The target was a DUF1826 domain-containing protein from Sphingosinicellaceae.

Target sequence: MSALARVADVLFPPITHVAMGPTPDVLGASDDPAINLAVWQRRLARALTAAAGEVLRRGTGEIRLSVAAEQAAVALAEALVAAGWPPVPVLVADVAELAQHAAARMKSPLVDLRLEIITGDACRKFHADYVGLRLITSYAGPGSQWLSNADAAALADGVALERLELRQLLAGEVALFKGKLLTDSPIIHRSPPIAGSGQRRLVLVINPAQMDCC

Starting minibinder sequence: MEKNMTNEELIKEIIKAYESIGDPNSSKAVVLKAFLKIIKKNGPKESPEFRQMLLSIYEYVKQ

Computed backbone of the complex, before any changes:
């Protein structure tokens, strides 16, 4: 490690429990027990941004599906028509790709996906997910906010949020959040506050499908 | 820009685009097949929603 690299590490210490990278291969870091957040640092293609905008203009509410990942494209295309949302093939393709990534990481035969138009602050408190893994991305509007483990512990000890380093996912970034079922150190996060701003978000959440054990 | 194509003309162009794809497992082929199934299930509808679907798919194949 060079001397300049060590200076950067002293000034901006790396967050050792977070993996970030420019390709979807980074999502495999969720297999490492030391990692509770994996971020694929992607930017949305212009056509995908336009598709998200069309959904925000013409759609309402949410679409929920429980499907095998290889059926996600057909199921979402059908759900768009049934919900009266604009048919947006480039968005369907992207959701289907992310469903494949999610299913592979979650090792689940079915995934639950939710594509949601958000106008409020449904989850403004910092929290941990109960599920083992959650895939999340924003196709439009700001992404989830998150805290390092150190800052999450400080928040729990009563340190004011203004004294902590709040992190935020960018639109288009794809994150795998580890939750309580998979680790004792789940990633602490929240939805960004947008209530009253006039902003709308288009958010995809993919969870492992809940199987009835009884 | 969009021509004043009929729904029938749009469907024919979408089918042509799908048939020209060499790899049936490509993302574009998978998505087009999904929408062709919906066109078959819902056609022949004359609703504005059906036409908007055809136009959106046509724009996708032109990209």

All structures and effects on binding described here were computed rather than measured.

## Trial 1: K41R/Y60L

Predicted binding by the K41R/Y60L variant trailed that of the parent, the best design so far and here the starting sequence. The edits kept a positive charge in the binder's helix 2 and removed an aromatic ring from helix 3. Neither design could be placed reliably on the target, so contacts offered no explanation. The parent was retained.

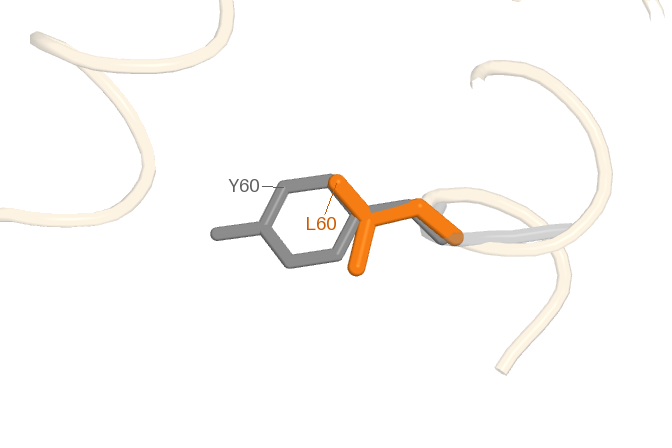
Y60L, with the old binder laid onto the new pose and no target residue near enough to draw; close-ups show old side chains in gray, new ones in orange and target residues in blue. In every panel, a dashed line is a polar contact in that particular model; only those that persist from model to model count as bonds in the text.

## Trial 2: Y60R/Q63N

Relative to the parent, Y60R/Q63N was predicted to bind more weakly. It introduced a positive charge into helix 3 and shortened the binder's last side chain. The binding mode remained uncertain, and both edits were discarded.

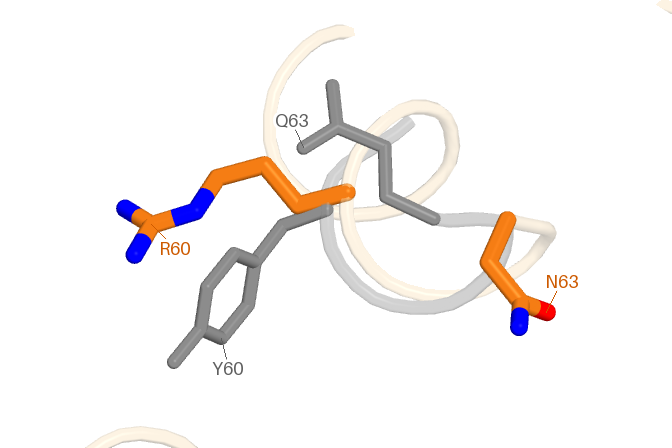
Y60R/Q63N, with the old binder laid onto the new pose and no target residue near enough to draw.

## Trial 3: A34Y/M53I

A34Y/M53I was expected to weaken binding. It placed a large ring in helix 2 and a branched side chain in helix 3. With no dependable pose, neither edit could be singled out, and neither was kept.

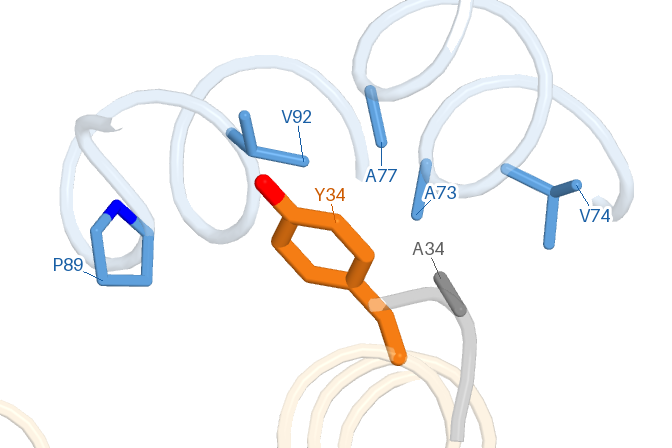
A34Y with target Ala73, Val74, Ala77, Pro89 and Val92.

## Trial 4: I57L

The I57L variant had higher predicted affinity than the parent. A well-defined complex emerged, in which Leu57 of the binder's helix 3 rested against target Pro89. Leucine branches farther from the backbone than isoleucine and is more favorable in helices, so it may have improved either the fit against the proline ring or the helix presenting it. This variant became the parent.

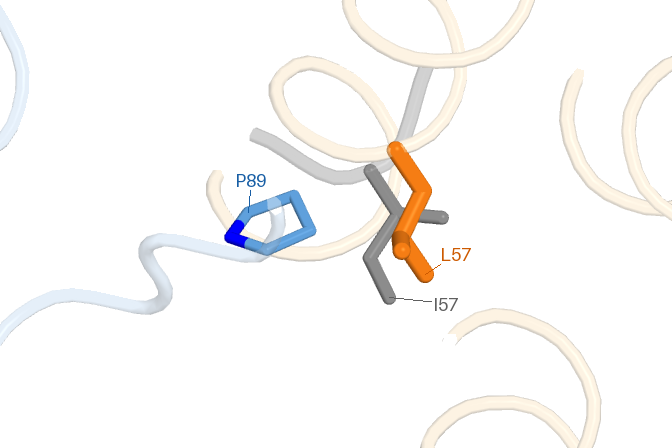
I57L with target Pro89.

## Trial 5: Y60E

Modelled binding by the Y60E variant fell far below that of the parent. Binder Tyr60, in helix 3, had covered target Pro89 and Val90, whereas the variant had no reliable placement. A short, charged side chain was probably a poor substitute for a ring on this nonpolar patch. Tyr60 was retained.

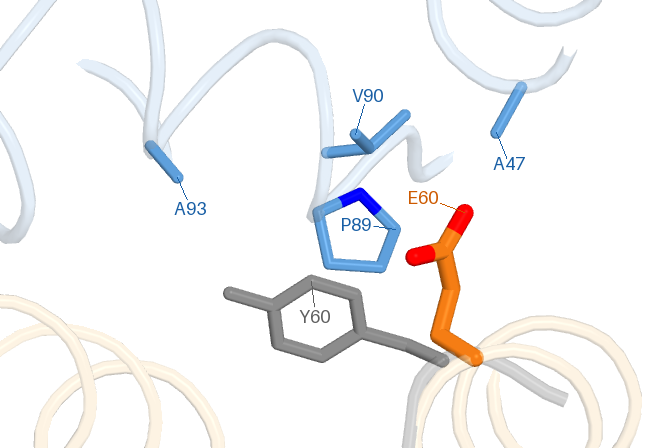
Y60E, laid onto the earlier design's pose, with target Ala47, Pro89, Val90 and Ala93.

## Trial 6: I38V/M53L

I38V/M53L and the parent were about equivalent in predicted binding. In the binder's helix 2, Val38 met target Ala77, Glu78 and Val81 as isoleucine had, while Leu53 preserved methionine's contact with Pro87 in a target loop. Binder Ala34 also reached target Ala73. Both sites appeared to tolerate these conservative exchanges, but the edits were not adopted.

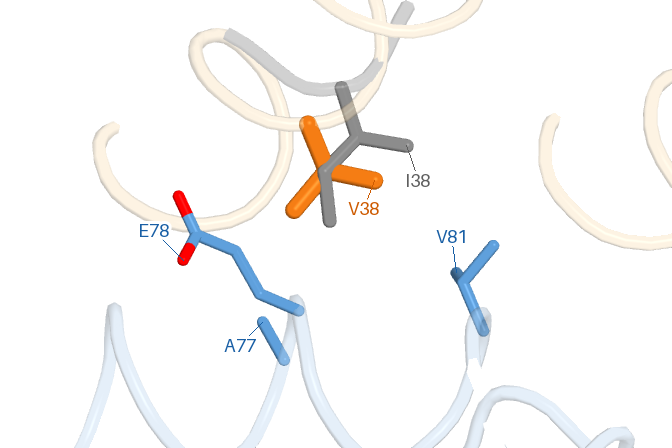
I38V with target Ala77, Glu78 and Val81.

## Trial 7: A34S/F35M/Q52V

A34S/F35M/Q52V was expected to weaken binding greatly. In the parent, binder Ala34 had touched target Val74, Phe35 had lain against target Ala77, Pro89 and Val92, and Gln52 had hydrogen-bonded to target Arg58. The variant lost its defined pose. Added polarity at position 34, removal of the ring at 35 and loss of the hydrogen-bonding group at 52 were all plausible causes. None of the edits was kept.

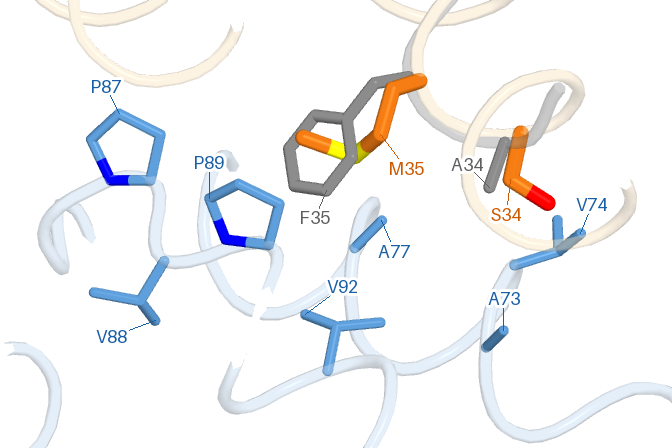
F35M and A34S, laid onto the earlier design's pose, with target Ala73, Val74, Ala77, Pro87, Val88, Pro89 and Val92.

## Trial 8: F35Y

Predicted affinity was higher for F35Y than for the parent. Tyr35, in the binder's helix 2, preserved the ring's contacts with target Ala77, Pro89 and Val92. Elsewhere, binder Ala34 gained contact with target Ala73 and Ser56 with target Pro87, while Ile38 lost target Val81. No hydrogen bond was evident for the new hydroxyl, so the benefit may have come from a small change in how the binder sat. F35Y was carried forward.

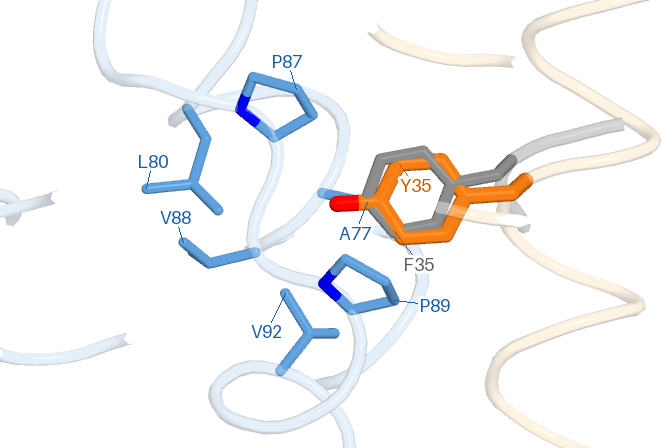
F35Y with target Ala77, Leu80, Pro87, Val88, Pro89 and Val92.

## Trial 9: I38Y

Computed binding by the I38Y variant trailed that of the parent by a wide margin. Binder Ile38 had fitted against Ala77 and Glu78 on a target helix, but with tyrosine the complex became uncertain. Since valine had been tolerated here, the likely problem was too little room for a ring. The edit was rejected.

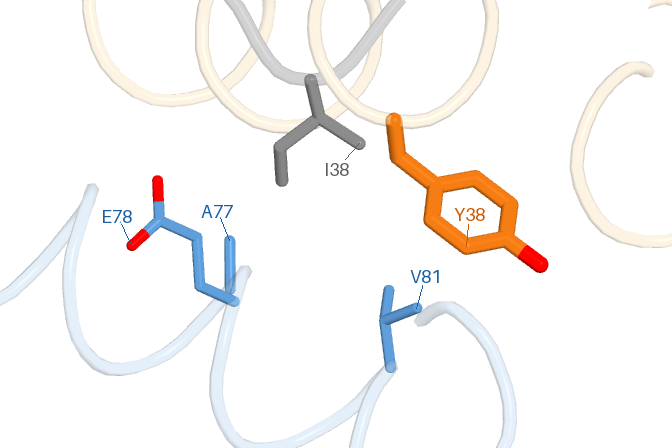
I38Y with target Ala77, Glu78 and Val81.

## Trial 10: K37E/M53I

Against the parent, K37E/M53I showed stronger predicted binding. Binder Lys37, in helix 2, had only grazed target Val74, and Glu37 made no consistent contact. Ile53 maintained the contact with target Pro87, and binder Ser56 gained one with target Pro89. The charge reversal or the more compact side chain at 53 could have contributed, but their effects were not separated. Both entered the parent.

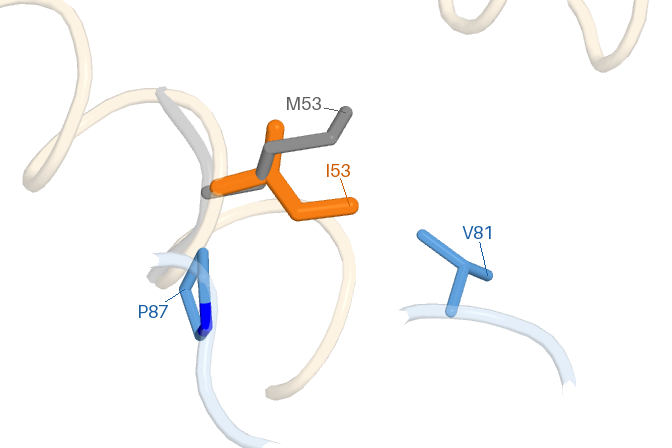
M53I with target Val81 and Pro87.

## Trial 11: E49Q/Q63M

E49Q/Q63M was expected to strengthen binding. Binder Glu49, in helix 3, had made no lasting contact, whereas Gln49 hydrogen-bonded to the backbone of target Val81; unlike a carboxylate, its amide can donate to a carbonyl. At the binder's C-terminus, Gln63 had just brushed target Ala47, while the nonpolar Met63 lay against both Ala47 and Val90. Either gain might have outweighed the loss of contact between binder Ser56 and target Pro89. Both edits were kept.

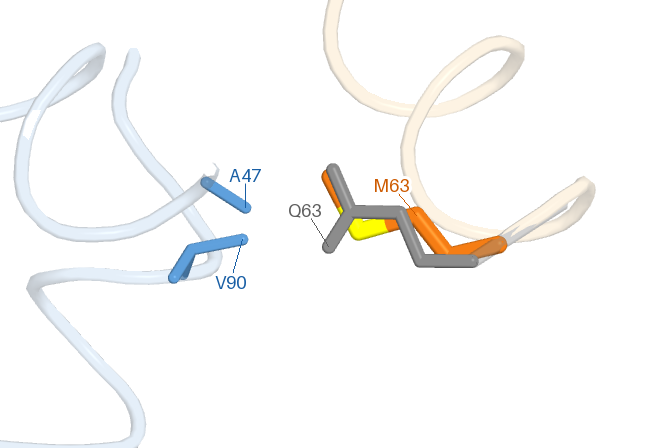
Q63M with target Ala47 and Val90.

## Trial 12: I38V

The I38V variant was similar to the parent in predicted affinity. Binder Val38 retained the contacts with target Ala77 and Glu78, suggesting that isoleucine's extra carbon contributed little. Binder Gln52 lost its contact with target Pro87 without evident cost. The parent was unchanged.

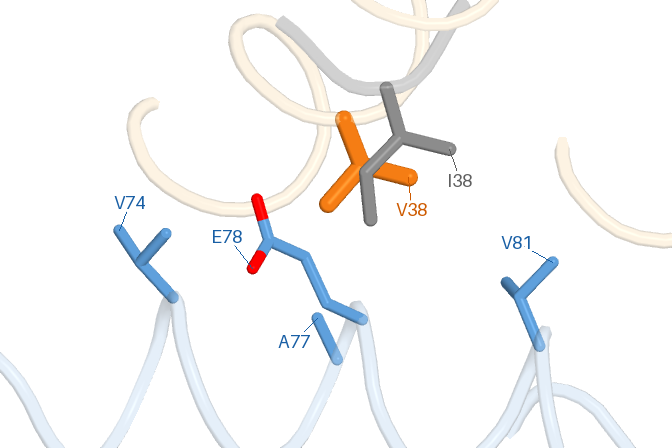
I38V with target Val74, Ala77, Glu78 and Val81.

## Trial 13: I38V/Q52E

Predicted binding by the I38V/Q52E variant surpassed that of the parent. Binder Val38 again touched target Ala77 and Glu78. In helix 3, Glu52 turned glutamine's hydrogen bond with target Arg58 into a salt bridge and stayed against target Pro87. Because I38V alone had made little difference to the same parent, the gain most likely came from this charge pairing. Both edits were carried forward.

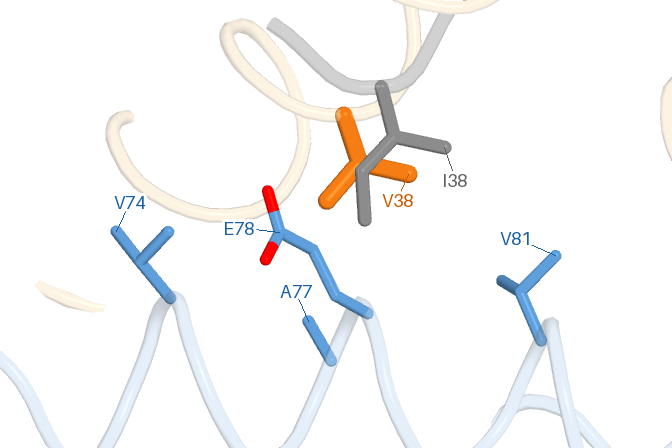
I38V with target Val74, Ala77, Glu78 and Val81.

## Trial 14: I53L/S56Y/Y60W

Compared with the parent, I53L/S56Y/Y60W was predicted to bind much more weakly. Binder Leu53 only skimmed target Val81 and Pro87. Tyr56 touched target Pro87 and Pro89 but lacked serine's hydrogen bond to the Pro87 backbone, and Trp60 kept target Pro89 but lost Val90. The bond from binder Gln49 to target Val81 also disappeared. The two larger side chains may have pushed helix 3 away, although no edit was isolated. All three were discarded.

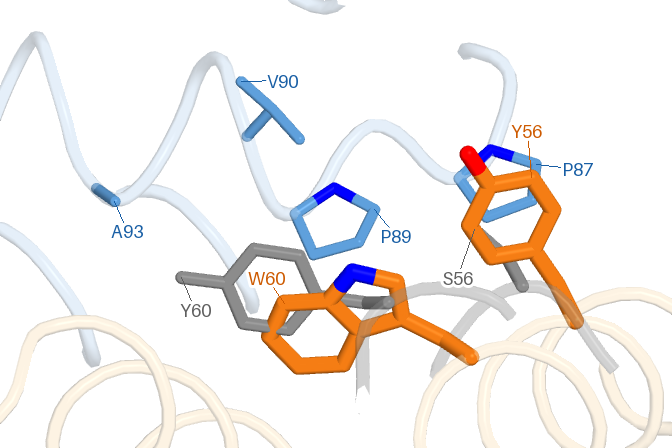
S56Y and Y60W with target Pro87, Pro89, Val90 and Ala93.

## Trial 15: P44L/S47T/F50M

P44L/S47T/F50M was expected to improve binding. Binder positions 44 and 47, in the loop before helix 3, and position 50, within that helix, had no persistent target contact before or after. Binder Glu37 gained contact with target Val74, while Ser56 lost its hydrogen bond to the target Pro87 backbone. These changes did not clearly explain the result, which may have reflected an adjustment of the binder's own fold. The variant became the parent.

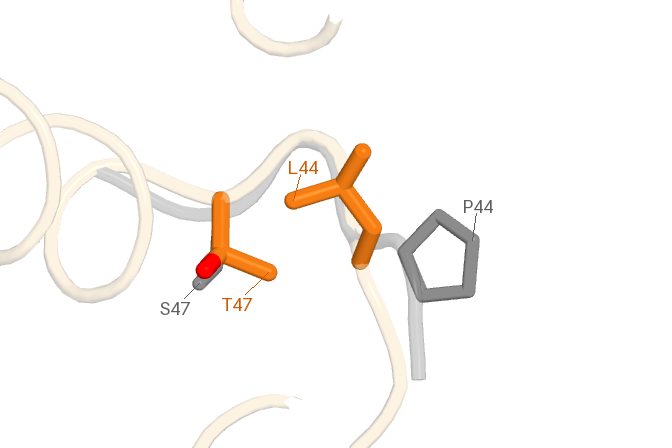
P44L and S47T, with no target residue near enough to draw.

## Trial 16: A34L

Predicted affinity was far lower for A34L than for the parent. Binder Ala34 had sat against target Ala73 and Val74, and with leucine no reliable pose remained. The two helices probably approached too closely here for a larger side chain, a reading also compatible with the earlier tyrosine variant. Ala34 was retained.

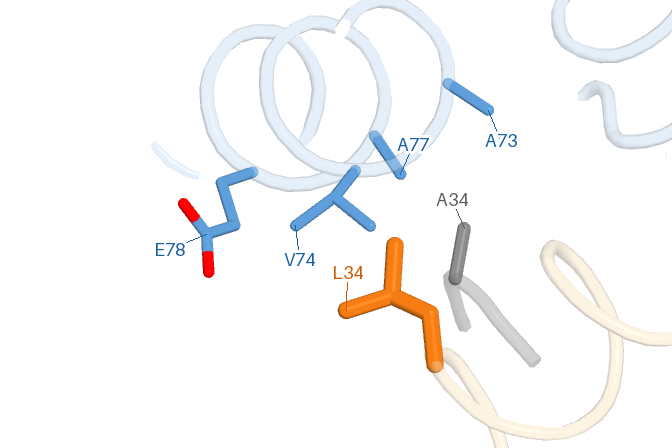
A34L with target Ala73, Val74, Ala77 and Glu78.

## Trial 17: K41N/I53F

Modelled binding by the K41N/I53F variant fell well short of the parent's. The salt bridge from binder Lys41 to target Glu78 gave way to a hydrogen bond from Asn41. Phe53 reached target Val81 as well as Pro87, but binder Glu37 lost target Val74 and Gln49 lost its bond to the Val81 backbone. The missing charge, crowding by the ring, or both could have been responsible. Neither edit was kept.

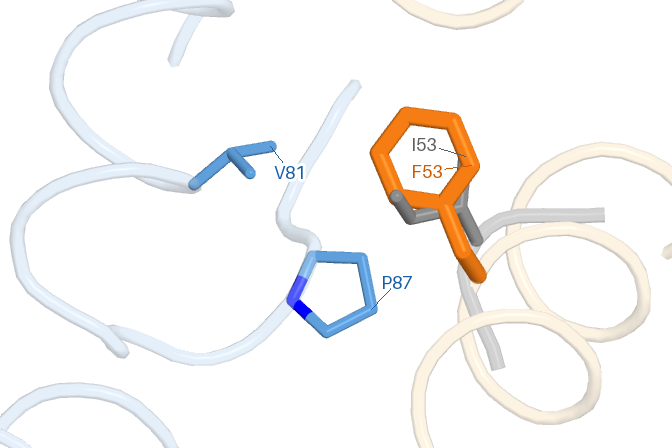
I53F with target Val81 and Pro87.

## Trial 18: E2P/I11L/V30I

E2P/I11L/V30I was roughly equivalent to the parent in predicted binding. Binder positions 2, near the N-terminus, and 11, in helix 1, did not consistently engage the target. Ile30, in helix 2, touched target Ala73 as lightly as valine had. These peripheral edits were not adopted.

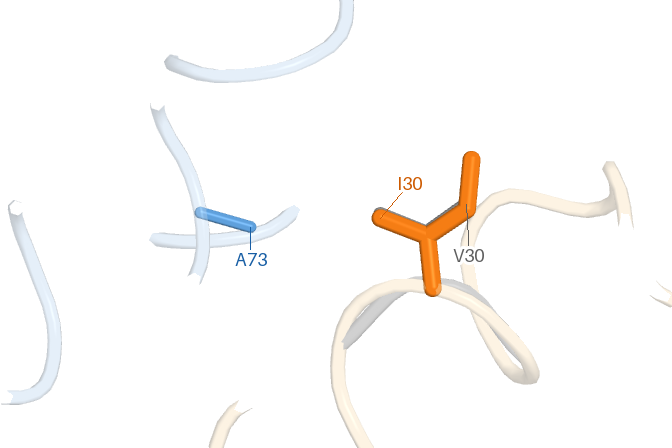
V30I with target Ala73.

## The final design and the target's preferences

The best design was that of trial 15, which carried F35Y/K37E/I38V/P44L/S47T/E49Q/F50M/Q52E/M53I/I57L/Q63M. It had a well-defined modelled interface and was predicted to bind far better than the starting design.

Final sequence: MEKNMTNEELIKEIIKAYESIGDPNSSKAVVLKAYLEVIKKNGLKETPQMREILLSLYEYVKM

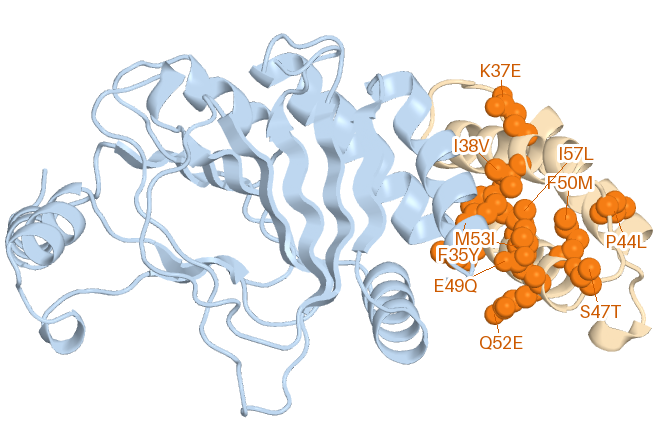
The final complex, with the target in pale blue, the binder in pale orange and side chains that differ from the start as orange spheres.

The predictions favored a closely fitting, largely nonpolar face formed by the binder's helices 2 and 3. Around target Pro89, they favored leucine at binder position 57 and tyrosine at 35 and 60, with binder Val31 also covering target Pro89, Val92 and Ala93. Against the target helix from Ala73 to Val81, they favored alanine at 34 and valine or isoleucine at 38. Target Pro87 was met by a medium-sized aliphatic residue at binder position 53 and a small serine at 56.

The favored polar contacts paired binder Glu52 with target Arg58, despite the like charge of nearby target Glu54, binder Lys41 with target Glu78, and binder Gln49 with the backbone of target Val81. Support was clearest for Glu52, as the other two positions were never edited alone. The earlier contacts of binder Met63 were not evident in the final interface.

The predictions argued most directly against bulk at binder positions 34 and 38 and against glutamate at 60. Large rings at 53 and 56, tryptophan at 60 and loss of the positive charge at 41 also appeared unfavorable, though only in combined edits.